Q: The target is pantoate--beta-alanine ligase from Bacillaceae, possibly one domain of it.
Target sequence: MIENLNFPTVLRPIPTVREPEDLAKSSRNVNLSEQERQEAPLIYRALTEAKAMMEQGKRDQQAILAHVQSVIHQSQHAEIDYIELLSYPQLEALPTLKGQVILACAVKFERVRLIDNVLVDL
The binder is a nanobody, and each chain is numbered sequentially.
Starting binder sequence: QVQLVESGGGLVQAGGSLRLSCAASGITGRILLMAWYRQDPGKQRALVARISAAGRTYYDDSVKGRFTISRDNAKNTVHLQMNSLKPEDTAVYYCNAEEVGAHDDYWGQGTQVTVSS

Predicted complex (target, then binder):
Amino acid sequence: MIENLNFPTVLRPIPTVREPEDLAKSSRNVNLSEQERQEAPLIYRALTEAKAMMEQGKRDQQAILAHVQSVIHQSQHAEIDYIELLSYPQLEALPTLKGQVILACAVKFERVRLIDNVLVDL
Amino acid sequence: QVQLVESGGGLVQAGGSLRLSCAASGITGRILLMAWYRQDPGKQRALVARISAAGRTYYDDSVKGRFTISRDNAKNTVHLQMNSLKPEDTAVYYCNAEEVGAHDDYWGQGTQVTVSS
């Protein structure tokens, strides 16, 4: 029984093609209303601010997730579908933030659901 | 390319059970989320249940206590056990998957569930 568990497969997110508003490129962007399109960049901003918090030493998961929620809730139209903070690449719940983690979210607008994520090395 | 294939739909009497299955193939990364949606004639697709890679689940209020979502991460499969079926559960059910790093999700072709009274 030989498992290649020590082979480091770094499952990095594929680089996102970003529109000028820091909006993840997606076939669904055409379904956003103009006001929703102006608000959608809050998703990427929320994730990158939370990444910066963790890079600066923040380890309180509740506070990190609350920050993501507060930034996205600046949109009048966004409904948070999920926010997940998991080990990477294992995608397991983390009782303590350590190692490589992924912060992912999905946000619903009236006719479209947007997905984004960031990878953080701790 | 990623493909999702549903099975297990069909005709059942009210109060009965069905188990839906969905297998994902062509996956190059890890699947973060798998879900079941359903679509009534003339309406938009609605989330029924979702499960993350870590096992965290969500259910629409209309199915809580009757439906159970589960997944097998090694096989990239998701299941929906549907118990105590009602005529209102009649719909086309779609499998959905979100791959890590992708900004679009993937959809199956759908499977019909018909619950007769």
């Amino acid at each position: 029984m030989i498992e290649n568990l020590n082979f480091p497969t770094v499952l990095r997110p594929i680089p996102t093609v970003r529109e000028p508003e820091d909006l993840a490129k997606s076939s669904r962007n055409v379904n956003l209303s103009e006001q929703e399109r102006q608000e959608a960049p809050l998703i990427y901003r929320a994730l990158t601010e939370a990444k910066a918090m963790m890079e600066q030493g923040k380890r309180d998961q509740q506070a990190i997730l609350a920050h993501v929620q507060s930034v996205i809730h600046q949109s009048q139209h966004a409904e948070i579908d999920y926010i997940e903070l998991l080990s990477y690449p294992q995608l397991e719940a983390l009782p303590t933030l350590k190692g490589q983690v992924i912060l992912a979210c999905a946000v619903k607008f009236e006719r479209v659901r947007l997905i984004d994520n960031v990878l953080v090395d701790l | 390319q990623v493909q999702l294939v549903e099975s297990g739909g069909g005709l059942v009497q009210a109060g009965g059970s069905l188990r839906l299955s969905c297998a994902a193939s062509g996956i190059t990364g890890r699947i973060l989320l798998m879900a079941w949606y359903r679509q009534d004639p003339g309406k938009q697709r609605a989330l029924v249940a979702r499960i993350s890679a870590a096992g965290r689940t969500y259910y629409d209020d209309s199915v809580k206590g009757r439906f159970t979502i589960s997944r097998d991460n090694a096989k990239n499969t998701v299941h929906l056990q549907m118990n105590s079926l009602k005529p209102e559960d009649t719909a086309v059910y779609y499998c959905n998957a979100e791959e890590v790093g992708a900004h679009d999700d993937y959809w199956g072709q759908g499977t019909q569930v018909t619950v007769s009274s």
Structures and binding effects alike are computed, not measured; however plausible, they remain predictions. Take L33Y first. L33 sits in CDR1 and rests against the target's Y82. Is it correct to say that the L33Y candidate is predicted to outperform the current lead, here the starting design?

A: Incorrect; predicted performance is about on par, so L33 stays. In the model Y33 still covers the target's Y82 and adds contact and a hydrogen bond with the target's E84, while the binder's pose shifts. The extra polar contact brings no predicted gain, perhaps because the shift offsets it.

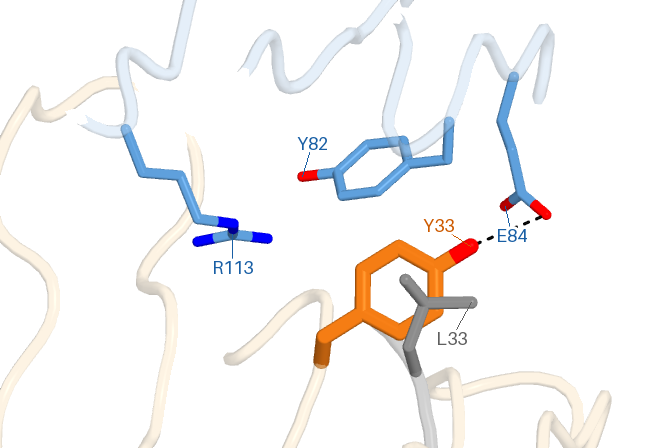
L33Y in close-up, with the old side chain in gray, the new one in orange and the target's Y82, E84 and R113 in blue. Each close-up shows one of several predicted models, with close polar atoms joined by dashes; a bond that most other predictions lack is treated as absent in the text.

Q: Next is V100L, in CDR3. V100 touches a largely nonpolar patch of the target: Y88, L91 and I102. Up, down, or flat: predicted binding after V100L?

A: Down, plainly, so V100 is kept. L100 holds all three contacts and reaches the target's L11 as well, so the contacts at this position don't explain the drop. Elsewhere, the binder's R56 loses its packing against the target's E84, which may be part of the cost.

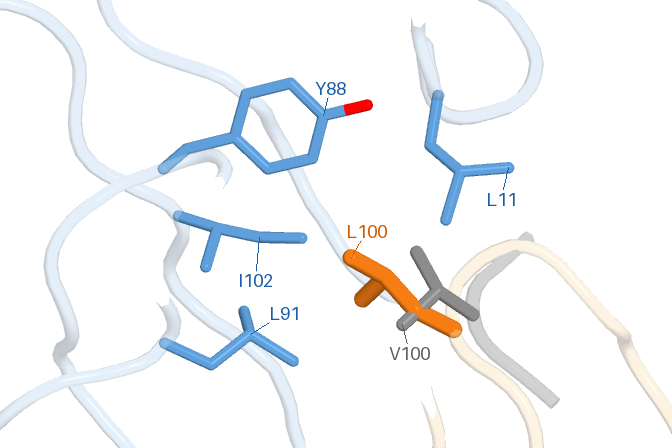
V100L in close-up, with the target's L11, Y88, L91 and I102.

Q: Now R50W, in CDR2. R50 forms a salt bridge with the target's D81, hydrogen-bonds to that residue's backbone and lies against Y82, though it also sits near the like-charged R113. Is the predicted effect of R50W on affinity positive, negative, or null?

A: Negative, by a plain margin; R50 stays. The model gives no reliable placement for this candidate, so W50's contacts can't be read. A likely reason is charge: tryptophan is large and aromatic, but it can't replace arginine's positive charge beside D81.

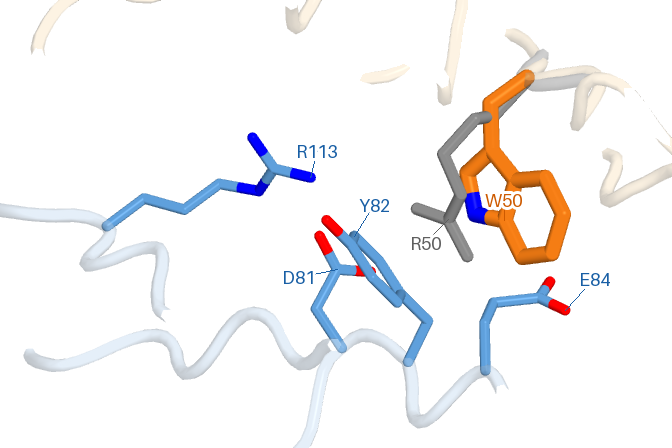
R50W laid onto the earlier design's pose, with the target's D81, Y82, E84 and R113.

Q: The A53D candidate changes another CDR2 residue. A53 is small and touches the target's L91. Which direction does predicted binding take?

A: Downward: binding is predicted to deteriorate plainly, and A53 remains. Again the modelled pose is too uncertain to say what D53 touches. The inference is that a charged, water-loving aspartate suits a spot beside nonpolar L91 poorly.

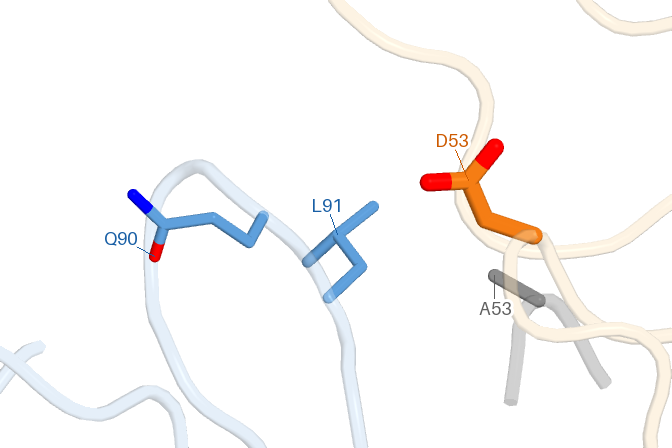
A53D in close-up, with the target's Q90 and L91.

Q: One position earlier in CDR2 is S52F. S52 makes only marginal contact with the target's E84. Is it correct to say that the S52F candidate is predicted to outperform the current lead?

A: Correct; it is predicted to outperform it by a large margin, and S52F becomes the current lead. F52 lies against both Y82 and E84 of the target. The likely reason is that a broad aromatic side chain covers surface, Y82 especially, that a small serine leaves largely unused.

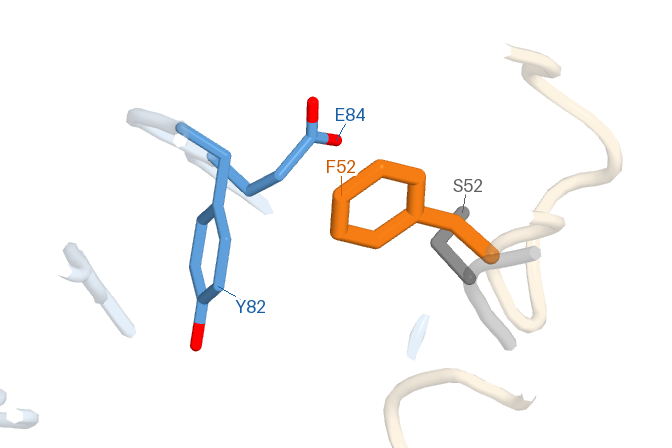
S52F in close-up, with the target's Y82 and E84.

Q: With F52 in place, two mutations come together: A54R in CDR2 and D104S in CDR3. A54 touches the target's E92; D104 has only slight contact with S26, S27, R28 and I115. Up, down, or flat: predicted binding after the pair?

A: Down, plainly, and neither mutation is carried forward. R54 gains a salt bridge with the target's E92 and a hydrogen bond to the backbone of Q90, while S104 keeps only a faint contact with I115. The pose also shifts: the binder's R30 gains contact with P89, but F52 loses Y82. That last loss may outweigh the new polar contacts, though the pair can't show which mutation is responsible.

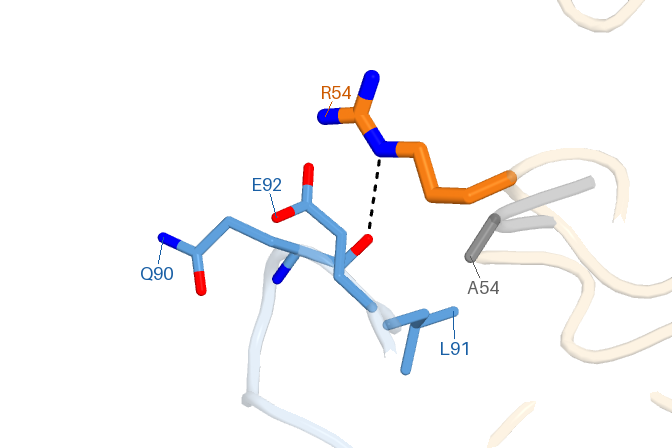
A54R, with the old binder laid onto the new pose, and the target's Q90, L91 and E92.

Q: Back to position 50, with R50N. In the current lead, R50 pairs with the target's D81 and still sits near R113. Is the predicted effect of R50N on affinity positive, negative, or null?

A: Negative, again plainly, so R50 stays. N50 makes no lasting contact with the target, and the pose shifts. Asparagine is polar but shorter and uncharged, so it probably can't stand in for arginine opposite D81.

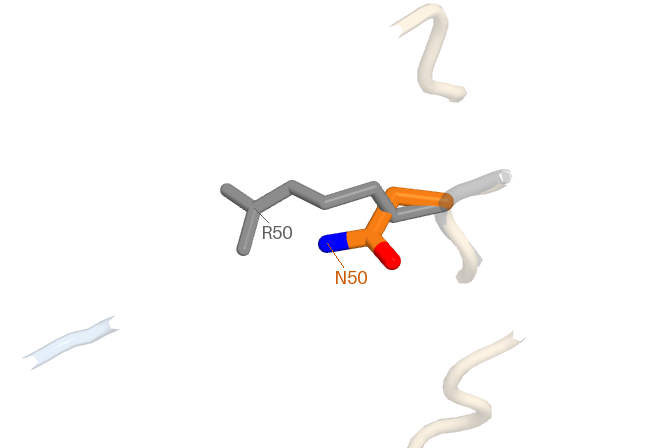
R50N, with the old binder laid onto the new pose; no target residue is close enough to be drawn.

Q: Position 53 returns as A53W, with A53 still touching the target's L91. Which direction does predicted binding take?

A: Upward: binding is predicted to improve plainly, and A53W joins S52F in the current lead. W53 touches the same leucine, now with a much larger nonpolar surface, which is the likely benefit. Elsewhere, the binder's R30 also comes to rest on L91, and the backbone of A102 hydrogen-bonds to the target's N117.

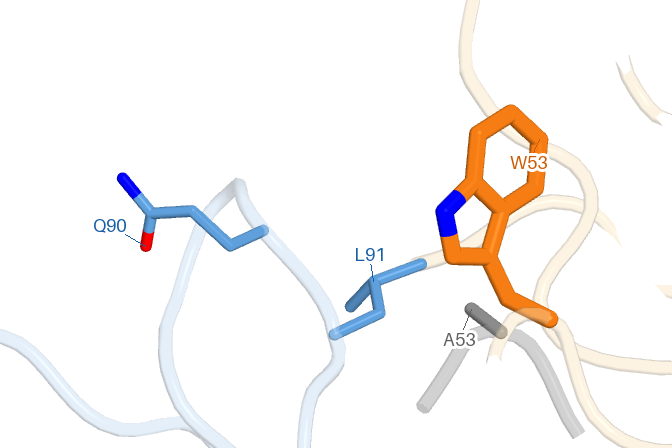
A53W in close-up, with the target's Q90 and L91.

Q: Y106T lies near the end of CDR3, where Y106 has no lasting contact with the target. Is it correct to say that the Y106T candidate is predicted to outperform the current lead?

A: Incorrect; it is predicted to underperform plainly, so Y106 is retained. T106 doesn't touch the target either, so direct contacts can't explain the result. The pose shifts and the A102 backbone loses its hydrogen bond to N117. Perhaps the larger tyrosine helps support the loop from within the binder.

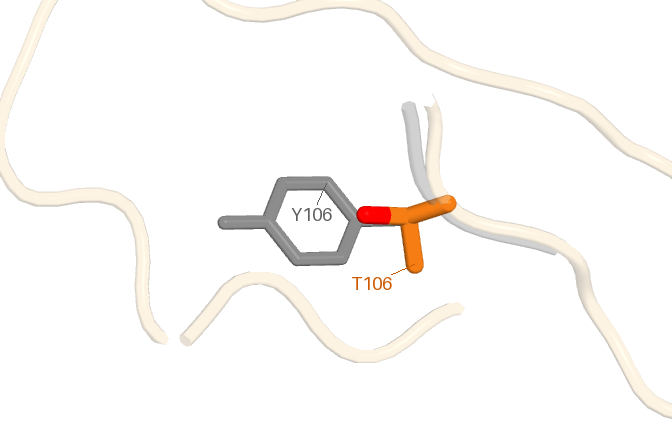
Y106T, with the old binder laid onto the new pose; no target residue is close enough to be drawn.

Q: Another pair: L33V in CDR1 and E98V in CDR3. L33 rests against the target's Y82. E98 touches Y82 and I115, hydrogen-bonds to Y82 and forms a salt bridge with R113. Up, down, or flat: predicted binding after both?

A: Up, plainly, and both mutations enter the current lead. V33 keeps its contact with Y82, and V98 keeps I115 while giving up the polar links. Elsewhere, the binder's N96 gains a hydrogen bond to R113, and R50 gains contact with Y82 and a hydrogen bond to the backbone of D81. These gains may compensate for the lost salt bridge, but the pair doesn't show how much either valine contributes.

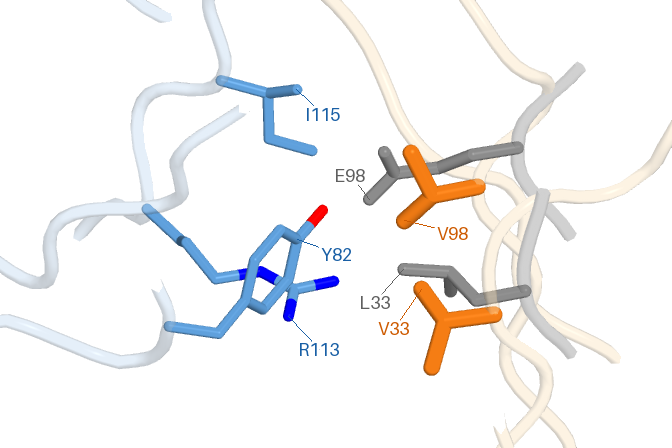
E98V and L33V in close-up, with the target's Y82, R113 and I115.

Q: R50Y tests an aromatic residue at position 50 again. R50 now has the salt bridge with the target's D81, the hydrogen bond to its backbone and contact with Y82. Is the predicted effect on affinity positive, negative, or null?

A: Negative, and large; R50 stays. Y50 keeps Y82 but loses both links to D81. The binder's Y37 picks up a hydrogen bond to D81 and contact with R113, and the backbone of R45 hydrogen-bonds to the target's K108, while N96 loses R113. The likely problem is that a neutral tyrosine can't supply the charge that D81 favors.

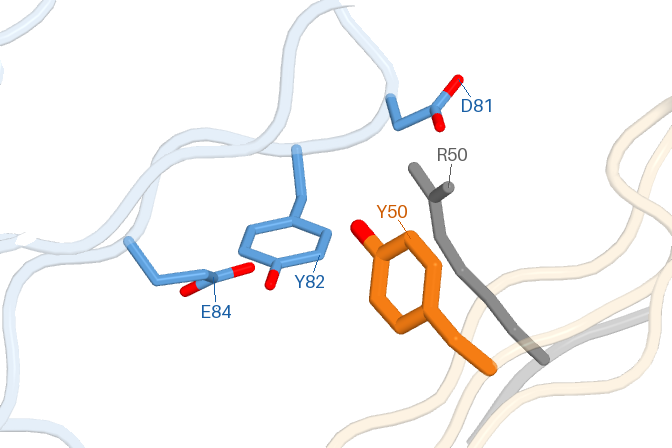
R50Y in close-up, with the target's D81, Y82 and E84.

Q: W53Y exchanges one aromatic residue for another in CDR2, where W53 covers the target's L91. Which direction does predicted binding take?

A: No clear directional change: binding is predicted to stay about the same, and W53 is kept. Y53 still covers L91, so either aromatic ring seems able to serve here.

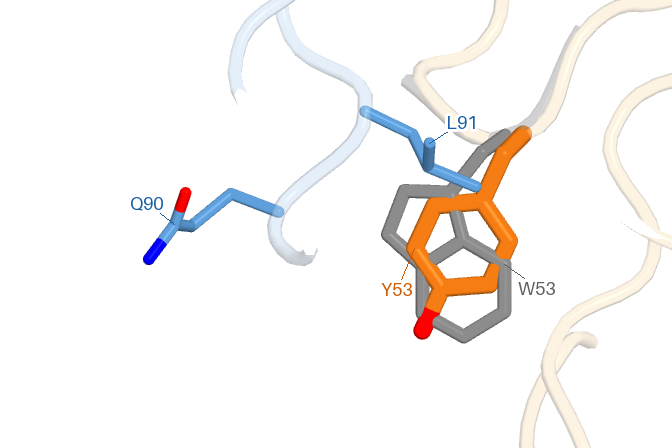
W53Y in close-up, with the target's Q90 and L91.

Q: In CDR3, H103 touches the target's D116 and hydrogen-bonds to it. Is it correct to say that the H103R candidate is predicted to outperform the current lead?

A: Incorrect; predicted performance is about on par, and H103 stays. R103 keeps contact with D116 and forms a salt bridge with it, while the binder's A54 loses its contact with E92. The added charge pairing may simply replace what histidine already provides.

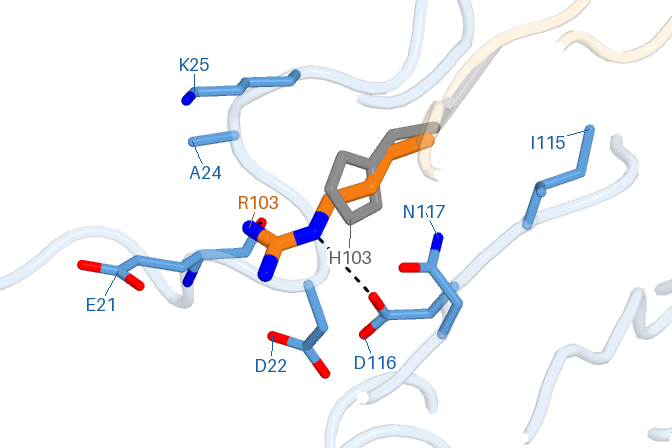
H103R in close-up, with the target's E21, D22, A24, K25, I115, D116 and N117.

Q: F52L revisits position 52, where F52 lies against the target's Y82 and E84. Up, down, or flat: predicted binding after F52L?

A: Down, plainly, so F52 remains. L52 still touches E84 but loses Y82, even though the binder's Y37 gains a hydrogen bond to D81. Leucine is nonpolar too, so the likely shortfall is the aromatic surface facing Y82.

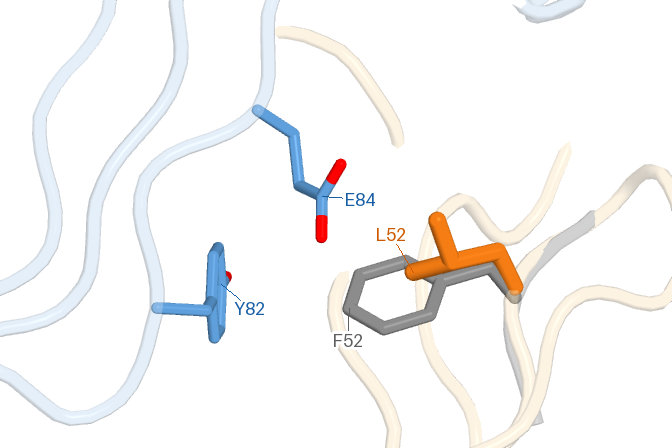
F52L in close-up, with the target's Y82 and E84.

Q: Two more mutations arrive together: A54I in CDR2 and D105R in CDR3. A54 touches the target's E92; D105 touches I115 and forms salt bridges with R28 and R113. Is the predicted effect on affinity positive, negative, or null?

A: Negative, and large; neither is carried forward. I54 still touches E92. R105 keeps I115 and hydrogen-bonds to the backbone of R113, but both salt bridges are gone. The pose shifts, and V33 loses Y82, R50 loses the D81 backbone and N96 loses R113, despite new contacts from R30 to P89 and V100 to I102. Placing a positive charge near two target arginines is a likely cause, but the pair doesn't isolate it.

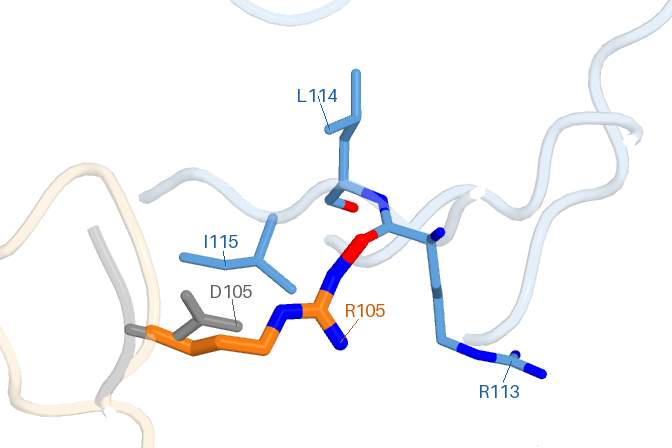
D105R, with the old binder laid onto the new pose, and the target's R113, L114 and I115.

Q: H103F puts an aromatic, uncharged residue where H103 touches and hydrogen-bonds to the target's D116. Which direction does predicted binding take?

A: No clear directional change: binding is predicted to be about the same, and H103 stays. F103 still touches D116 but has no hydrogen bond to it. That bond therefore seems to carry little weight in the prediction.

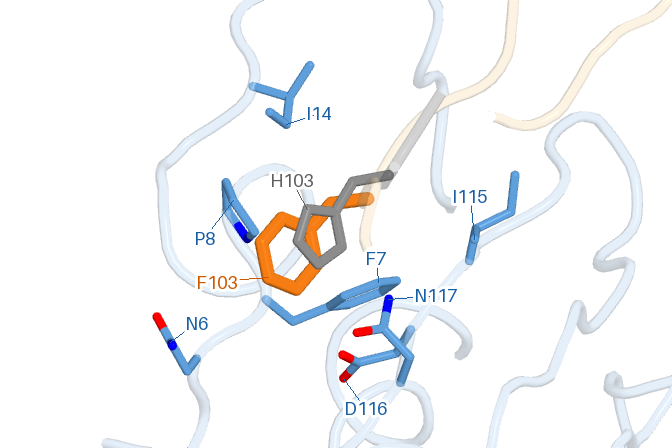
H103F in close-up, with the target's N6, F7, P8, I14, I115, D116 and N117.

Q: Which candidate is the overall best, and how does it compare with the start?

A: It is the lead carrying L33V, S52F, A53W and E98V, predicted to bind far better than the starting design.
Final binder sequence: QVQLVESGGGLVQAGGSLRLSCAASGITGRILVMAWYRQDPGKQRALVARIFWAGRTYYDDSVKGRFTISRDNAKNTVHLQMNSLKPEDTAVYYCNAVEVGAHDDYWGQGTQVTVSS

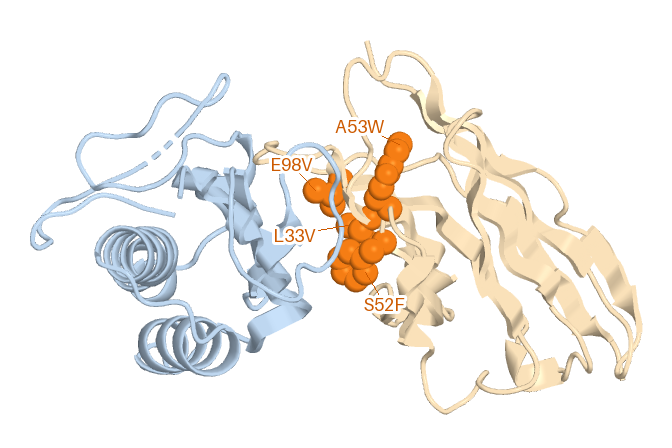
The whole final complex, with the target in pale blue, the binder in pale orange and the side chains that differ from the start as orange spheres.

Q: What, then, does this target want from a binder?

A: The predictions favor a positively charged arginine at position 50, facing the target's D81. Tryptophan, asparagine and tyrosine all fall short there, so neither aromatic bulk nor polarity alone is enough. Beside it, position 52 favors phenylalanine over Y82 and E84; serine and leucine both do worse. Position 53 favors a large aromatic over L91, with tryptophan and tyrosine about equal, alanine weaker and aspartate best avoided.

In CDR3, V100 suits the patch around Y88 and L91 better than leucine does, although the contacts don't say why. Y106 is worth keeping even without touching the target. Position 103 is tolerant: histidine, arginine and phenylalanine are predicted to perform alike beside D116.

Other lessons are less certain. Valines at 33 and 98, near Y82 and I115, are favored together, but their separate effects are unknown. Keeping D104 and D105 near the target's R28, with D105 also near R113, looks prudent, as does keeping A54 small beside E92. The candidates that changed these residues did so in pairs, so no single replacement can be blamed. Across the interface, the predictions favor aromatic cover over Y82 and L91 and a positive charge at D81, and they caution against counting a new polar contact as a gain when the pose shifts.